Side-chain substitutions in a minibinder against phosphoribosyl-AMP cyclohydrolase

A tryptophan on a β-strand marks the site examined here on phosphoribosyl-AMP cyclohydrolase, an enzyme of histidine biosynthesis. The site also takes in hydrophobic strand residues, loops rich in serine and basic side chains, and a cluster of aspartates. A 70-residue minibinder is modelled against this surface, meeting it with two helices and a loop between them.

Target sequence: MSFPELKFDEKGLIPAVIQEIDTKEVLMVAYMDNEALKRTIESGFTHFWSRSRRTYWKKGETSGNVQEVKEIYYDCDADTLLIMVKQHGKGACHTGNRTCFFRKIEIMRVS

Starting binder sequence: RPMSLKEDARRRFRVAKQAIREYEAYVEANGGKPMKVGGYKPDPDDPGEQIKYAAYLQMKLAEAKAAAEQ

All structures and outcomes are computed rather than measured, with each change judged by how a structure prediction model rates the interface. Each design is made from, and compared with, the best so far, called the parent sequence. Residues belong to the binder unless assigned to the target.

1. Ala54→Asn gives a better predicted binder. On the second helix, alanine only grazes target Cys100 and Phe101, whereas asparagine rests against target Met28 and hydrogen-bonds to the backbone of target Val29. A short amide probably suits the position because it can satisfy an exposed backbone group on the strand. The substitution is carried forward.

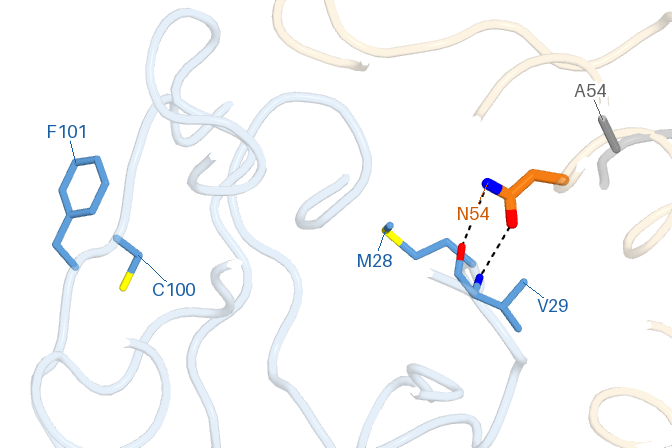
Ala54→Asn beside target Met28 and Val29, with the old side chain in gray, the new in orange and target residues in blue. Each close-up shows one of several predicted models, with close polar atoms joined by dashes; the discussion ignores those that don't recur across predictions.

2. Ile20→Thr + Asp46→His + Leu57→Lys is predicted to weaken binding greatly. Thr20 keeps target Val29 but loses target Pro15, His46 gives up a salt bridge to target Lys59, and Lys57 leaves the hydrophobic patch of target Val26, Met28 and Val29. The binder shifts, and any of these losses could contribute.

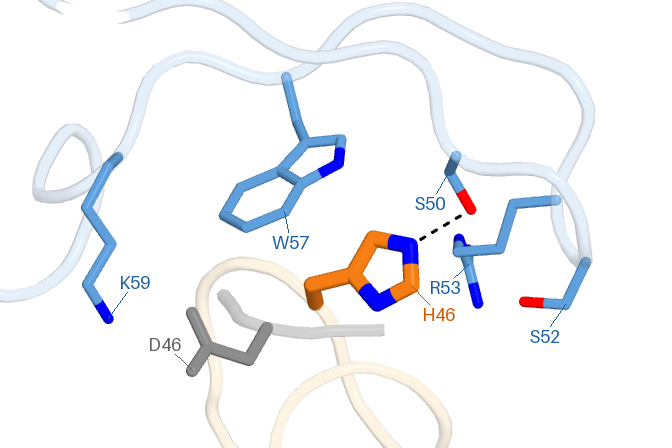
Asp46→His with target Ser50, Trp57 and Lys59.

3. With Pro44→Ala + Glu49→Val + Asn54→His, the modelled interface deteriorates severely. The binder can no longer be placed reliably, so only the old contacts offer clues. Valine cannot reproduce the side-chain hydrogen bonds from Glu49 to target Ser50 and Ser52, histidine may fit the strand less well than Asn54, and removing proline may loosen the loop.

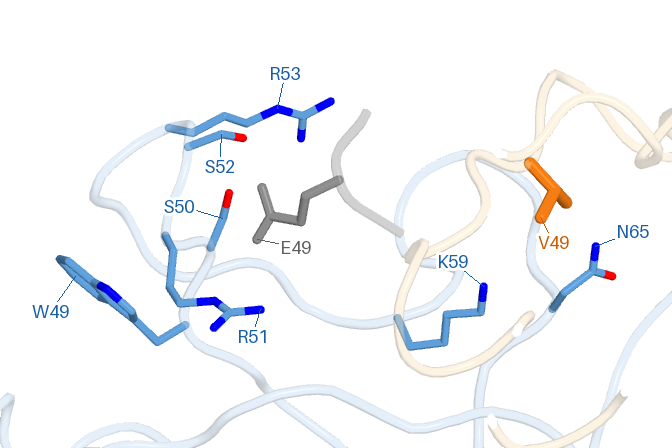
Glu49→Val, overlaid on the parent pose, near target Ser50, Arg51 and Ser52.

4. Asp43→His is predicted to be harmful. The loop aspartate hydrogen-bonds to target Ser63 and Asn65, which histidine merely brushes. The cost may come from accommodating a bulkier ring here, and need not reflect the lost bonds themselves.

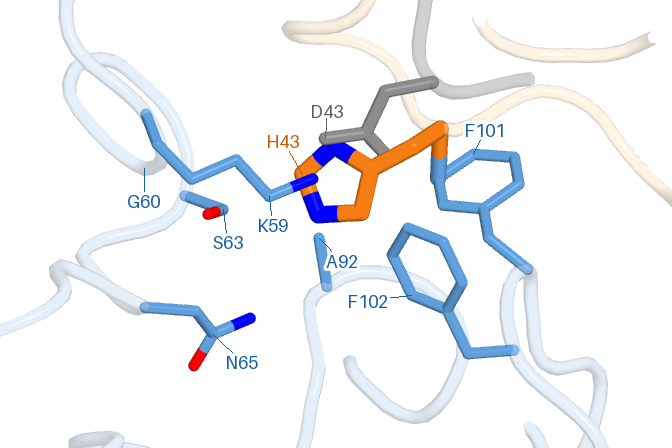
Asp43→His among target Lys59, Ser63, Asn65 and Ala92.

5. Pro47→Met yields a poorer predicted binder. Both residues lie against target Ser50, Arg53 and Trp57, so their contacts do not explain the result. Proline may help by restraining the loop, consistent with the loss of the backbone hydrogen bond from nearby Asp45 to target Arg53.

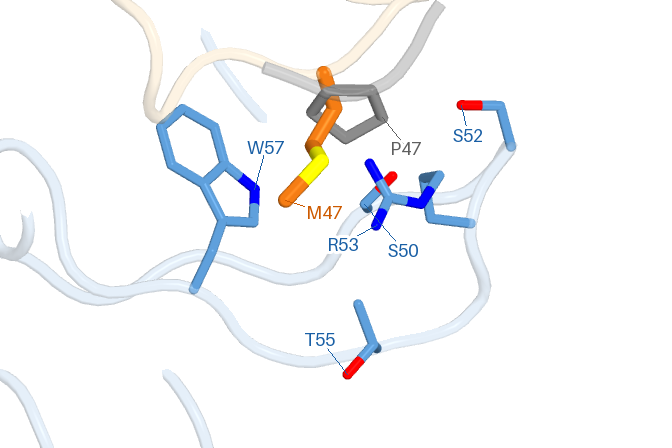
Pro47→Met beside target Ser50, Arg53 and Trp57.

6. The Lys17→His design is expected to be a much weaker binder. From the first helix, lysine forms salt bridges with target Asp75, Asp77 and Asp79 and leans on target Thr80. With histidine, no dependable binding arrangement emerges, probably because this shorter, mostly neutral side chain cannot complement the acidic cluster.

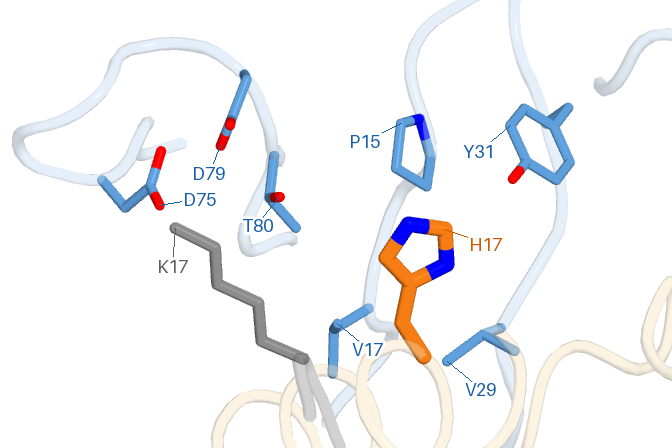
Lys17→His, overlaid on the parent pose, near target Asp75, Asp79 and Thr80.

7. Asp8→Ile + Arg12→Glu + Leu57→Val is predicted to strengthen binding greatly. Position 12 trades a salt bridge with target Glu25 for a hydrogen bond to the backbone of target Val26. Val57 keeps only target Val29 from the patch that leucine covers, and position 8 stays peripheral. The backbone bond may contribute, but the individual effects cannot be separated. All three substitutions enter the parent sequence.

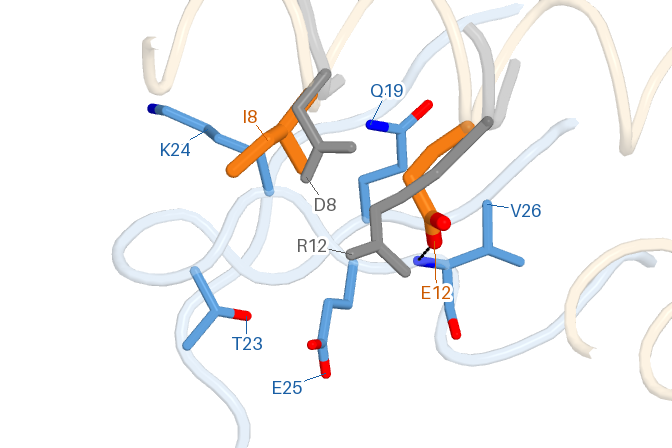
Arg12→Glu and Asp8→Ile with target Thr23, Lys24, Glu25 and Val26.

8. Glu24→Asp is predicted to be harmless, with no clear benefit. The shorter acid preserves both the hydrogen bond to target Tyr31 and the salt bridge to target Arg51, suggesting some latitude in side-chain length. The parent sequence retains Glu24.

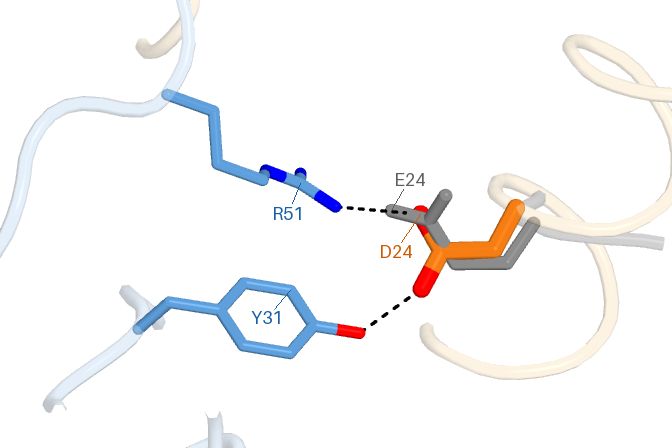
Glu24→Asp beside target Tyr31 and Arg51.

9. Glu24→Asp + Pro47→Phe + Gln50→Asp makes a poorer predicted binder. This time Asp24 lacks the salt bridge to target Arg51. Phe47 meets the same target residues as proline, while Asp50 loses glutamine's hydrogen bond to the backbone of target Val29 and scarcely reaches target Trp57. Because Asp24 is tolerated alone, the other substitutions, or the combination, are the likelier cause.

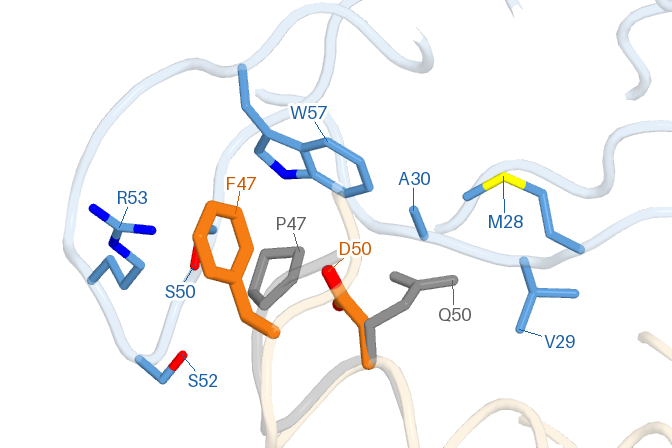
Pro47→Phe and Gln50→Asp with target Val29, Ser50, Arg53 and Trp57.

10. Leu5→Asn + Glu12→Trp + Asn54→Phe is predicted to be very harmful. Position 5 still touches target Lys24, but Trp12 and Phe54 forfeit the hydrogen bonds to the target backbone at Val26 and Val29, respectively. Phe54 spreads along target Val26 to Val29, yet this broader contact apparently fails to offset the combined losses.

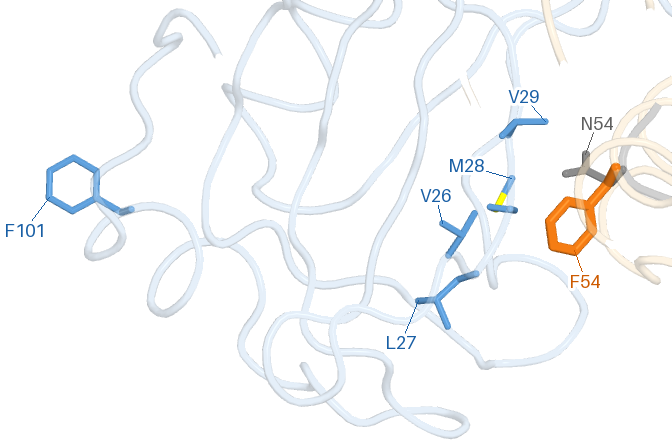
Asn54→Phe alongside target Val26, Leu27, Met28 and Val29.

11. Asn54→Tyr is predicted to weaken binding. Tyrosine stays against target Met28 and Val29 but hydrogen-bonds to the target backbone at Leu27 instead of Val29. The binder moves, and Asp43 loses its bonds to target Ser63 and Asn65. The ring is plausibly too large to preserve the alignment that asparagine allows.

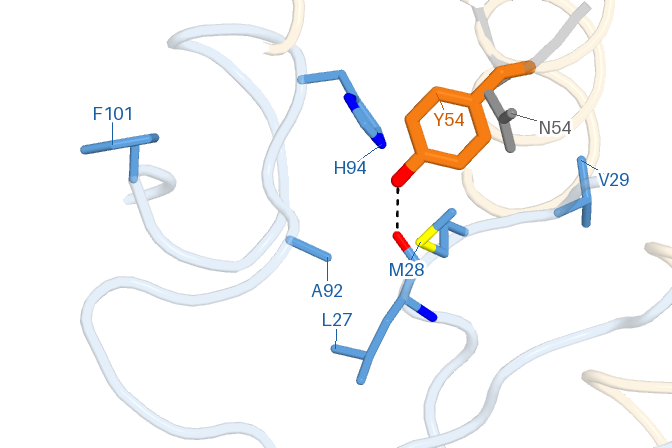
Asn54→Tyr with target Leu27, Met28 and Val29.

12. Ala16→Gly + Gln50→Ser + Val57→Met produces a far poorer predicted binder. Gly16 largely withdraws from target Val17 and Val26, and Ser50 lacks the bond to the backbone of target Val29, although Met57 gains contact with target Val26 and Met28. The two smaller residues may leave gaps, and glycine may also destabilize the first helix.

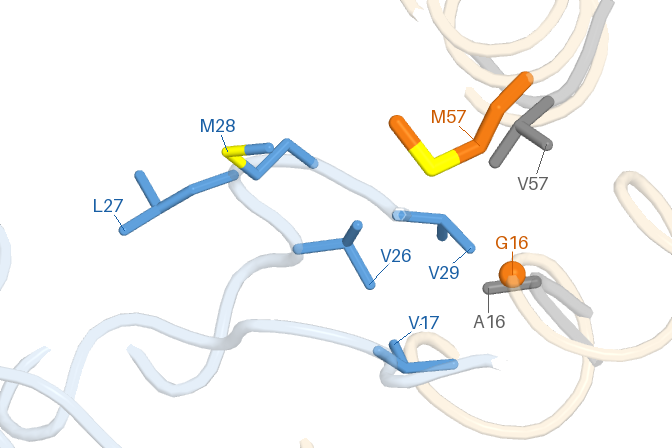
Val57→Met and Ala16→Gly near target Val17, Val26, Met28 and Val29.

13. Under Phe13→Gln + Tyr40→Val + Lys41→Ile, the modelled interface deteriorates sharply, leaving the binder's position uncertain. In the parent sequence, Phe13 nestles among target Val17, Asp75, Thr80 and Leu82, Tyr40 touches target Phe101, and Lys41 has no consistent partner. Putting a polar amide into the partly hydrophobic seat of Phe13 is a plausible cause, though not an isolated one.

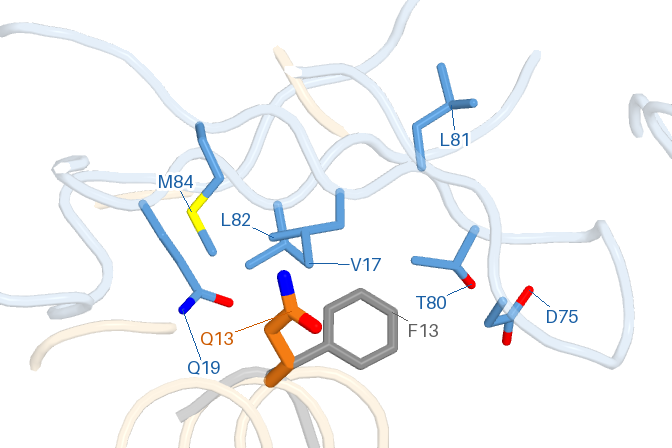
Phe13→Gln, overlaid on the parent pose, among target Val17, Asp75, Thr80 and Leu82.

14. The design with Leu5→Asp + Phe13→Ile + Lys41→Glu is expected to be a far weaker binder. Of the phenyl ring's partners, Ile13 retains only target Leu82. Asp5 loses most of the contact with target Lys24, and Glu41 just grazes target His94. Hydrophobicity alone may be insufficient at position 13, although the added acids could share responsibility.

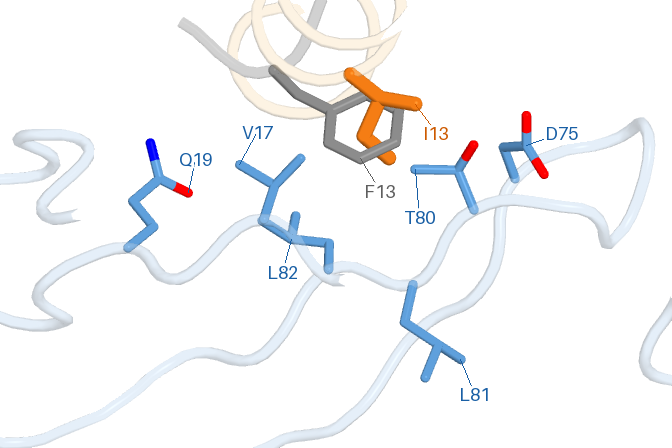
Phe13→Ile with target Val17, Thr80 and Leu82.

15. Glu12→Tyr + Gln50→Phe + Gln58→Pro is predicted to be severely harmful. No trustworthy arrangement is available from which to read new contacts. Aromatic rings replace residues that hydrogen-bond to the target backbone at Val26 and Val29, while proline, replacing a glutamine beside target Phe101, may distort the second helix.

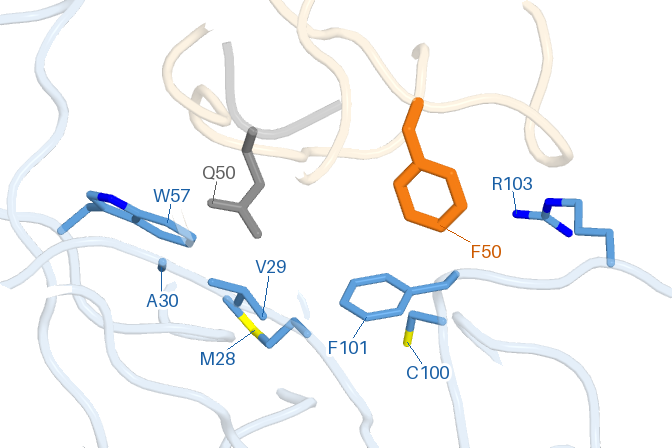
Gln50→Phe, overlaid on the parent pose, near target Met28, Val29, Ala30 and Trp57.

16. With Glu12→Asn + Asp43→Gly + Tyr53→Met, the modelled interface improves. Asn12 stays against target Val26 but now hydrogen-bonds to the backbone of target Lys24, and Met53 preserves tyrosine's packing with target Val29 and Tyr31. Gly43 gives up polar links to target Lys59, Ser63 and Asn65, while neighbouring Pro44 gains contact with target Thr62. Glycine may let the loop settle differently, but the contacts do not clearly explain the gain. All three substitutions are carried forward.

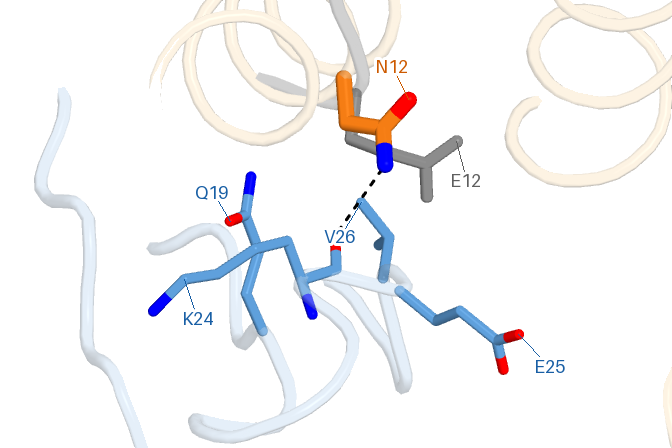
Glu12→Asn beside target Gln19, Lys24, Glu25 and Val26.

17. Lys17→Val + Asp45→Asn + Asp46→Tyr gives a poorer predicted binder. Val17 still touches target Thr80 but cannot pair with the target's aspartates. Asn45 loses a hydrogen bond to the backbone of target Glu61, and Tyr46 gains contact with target Met28 while giving up the salt bridge to target Lys59. Reduced charge complementarity is a likely explanation, and the parent sequence stands.

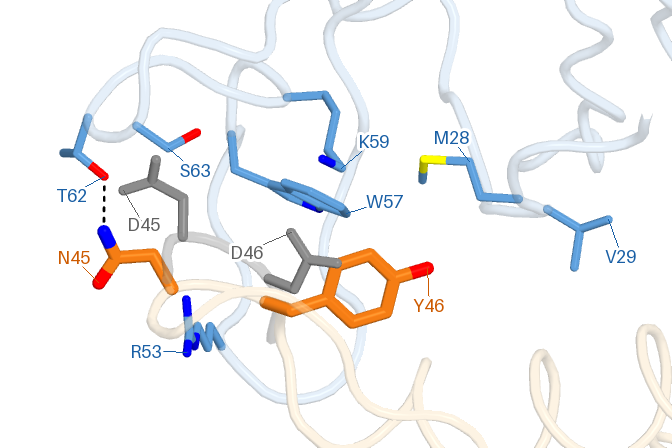
Asp45→Asn and Asp46→Tyr with target Met28, Arg53, Trp57, Lys59 and Thr62.

Design 16 is the best overall and a far better predicted binder than the starting sequence. It carries Asp8→Ile + Arg12→Asn + Asp43→Gly + Tyr53→Met + Ala54→Asn + Leu57→Val.

Final binder sequence: RPMSLKEIARRNFRVAKQAIREYEAYVEANGGKPMKVGGYKPGPDDPGEQIKMNAYVQMKLAEAKAAAEQ

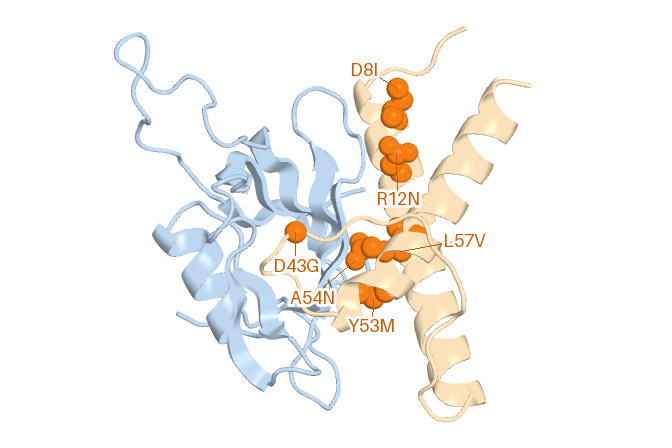
The final complex, with the target in pale blue, the binder in pale orange and side chains that differ from the start as orange spheres.

On the first helix, the predictions favor a long, positively charged side chain at position 17, where lysine joins Arg21 in facing the target's aspartates. Phe13, Ala16 and Ile20 cover the adjoining hydrophobic surface, and either acid serves at position 24 opposite target Tyr31 and Arg51. Polar side chains that reach the target backbone are also favored, most clearly Asn54 and, on the evidence of combined substitutions, Gln50 and asparagine or glutamate at position 12. In and just beyond the loop, the best design keeps Pro47 against target Trp57, with Asp45, Asp46 and Glu49 facing the target's basic and hydroxyl-bearing residues. Nonpolar Met53 and Val57 lie against target Val29, though their separate value, like that of Ile8 and Gly43, is unresolved.

The predictions argue directly against histidine at positions 17 and 43, methionine at 47 and tyrosine at 54. More tentatively, they disfavor aromatic rings at positions 12 and 50, shorter side chains at 13 and 50, and glycine or proline within the contacting helices.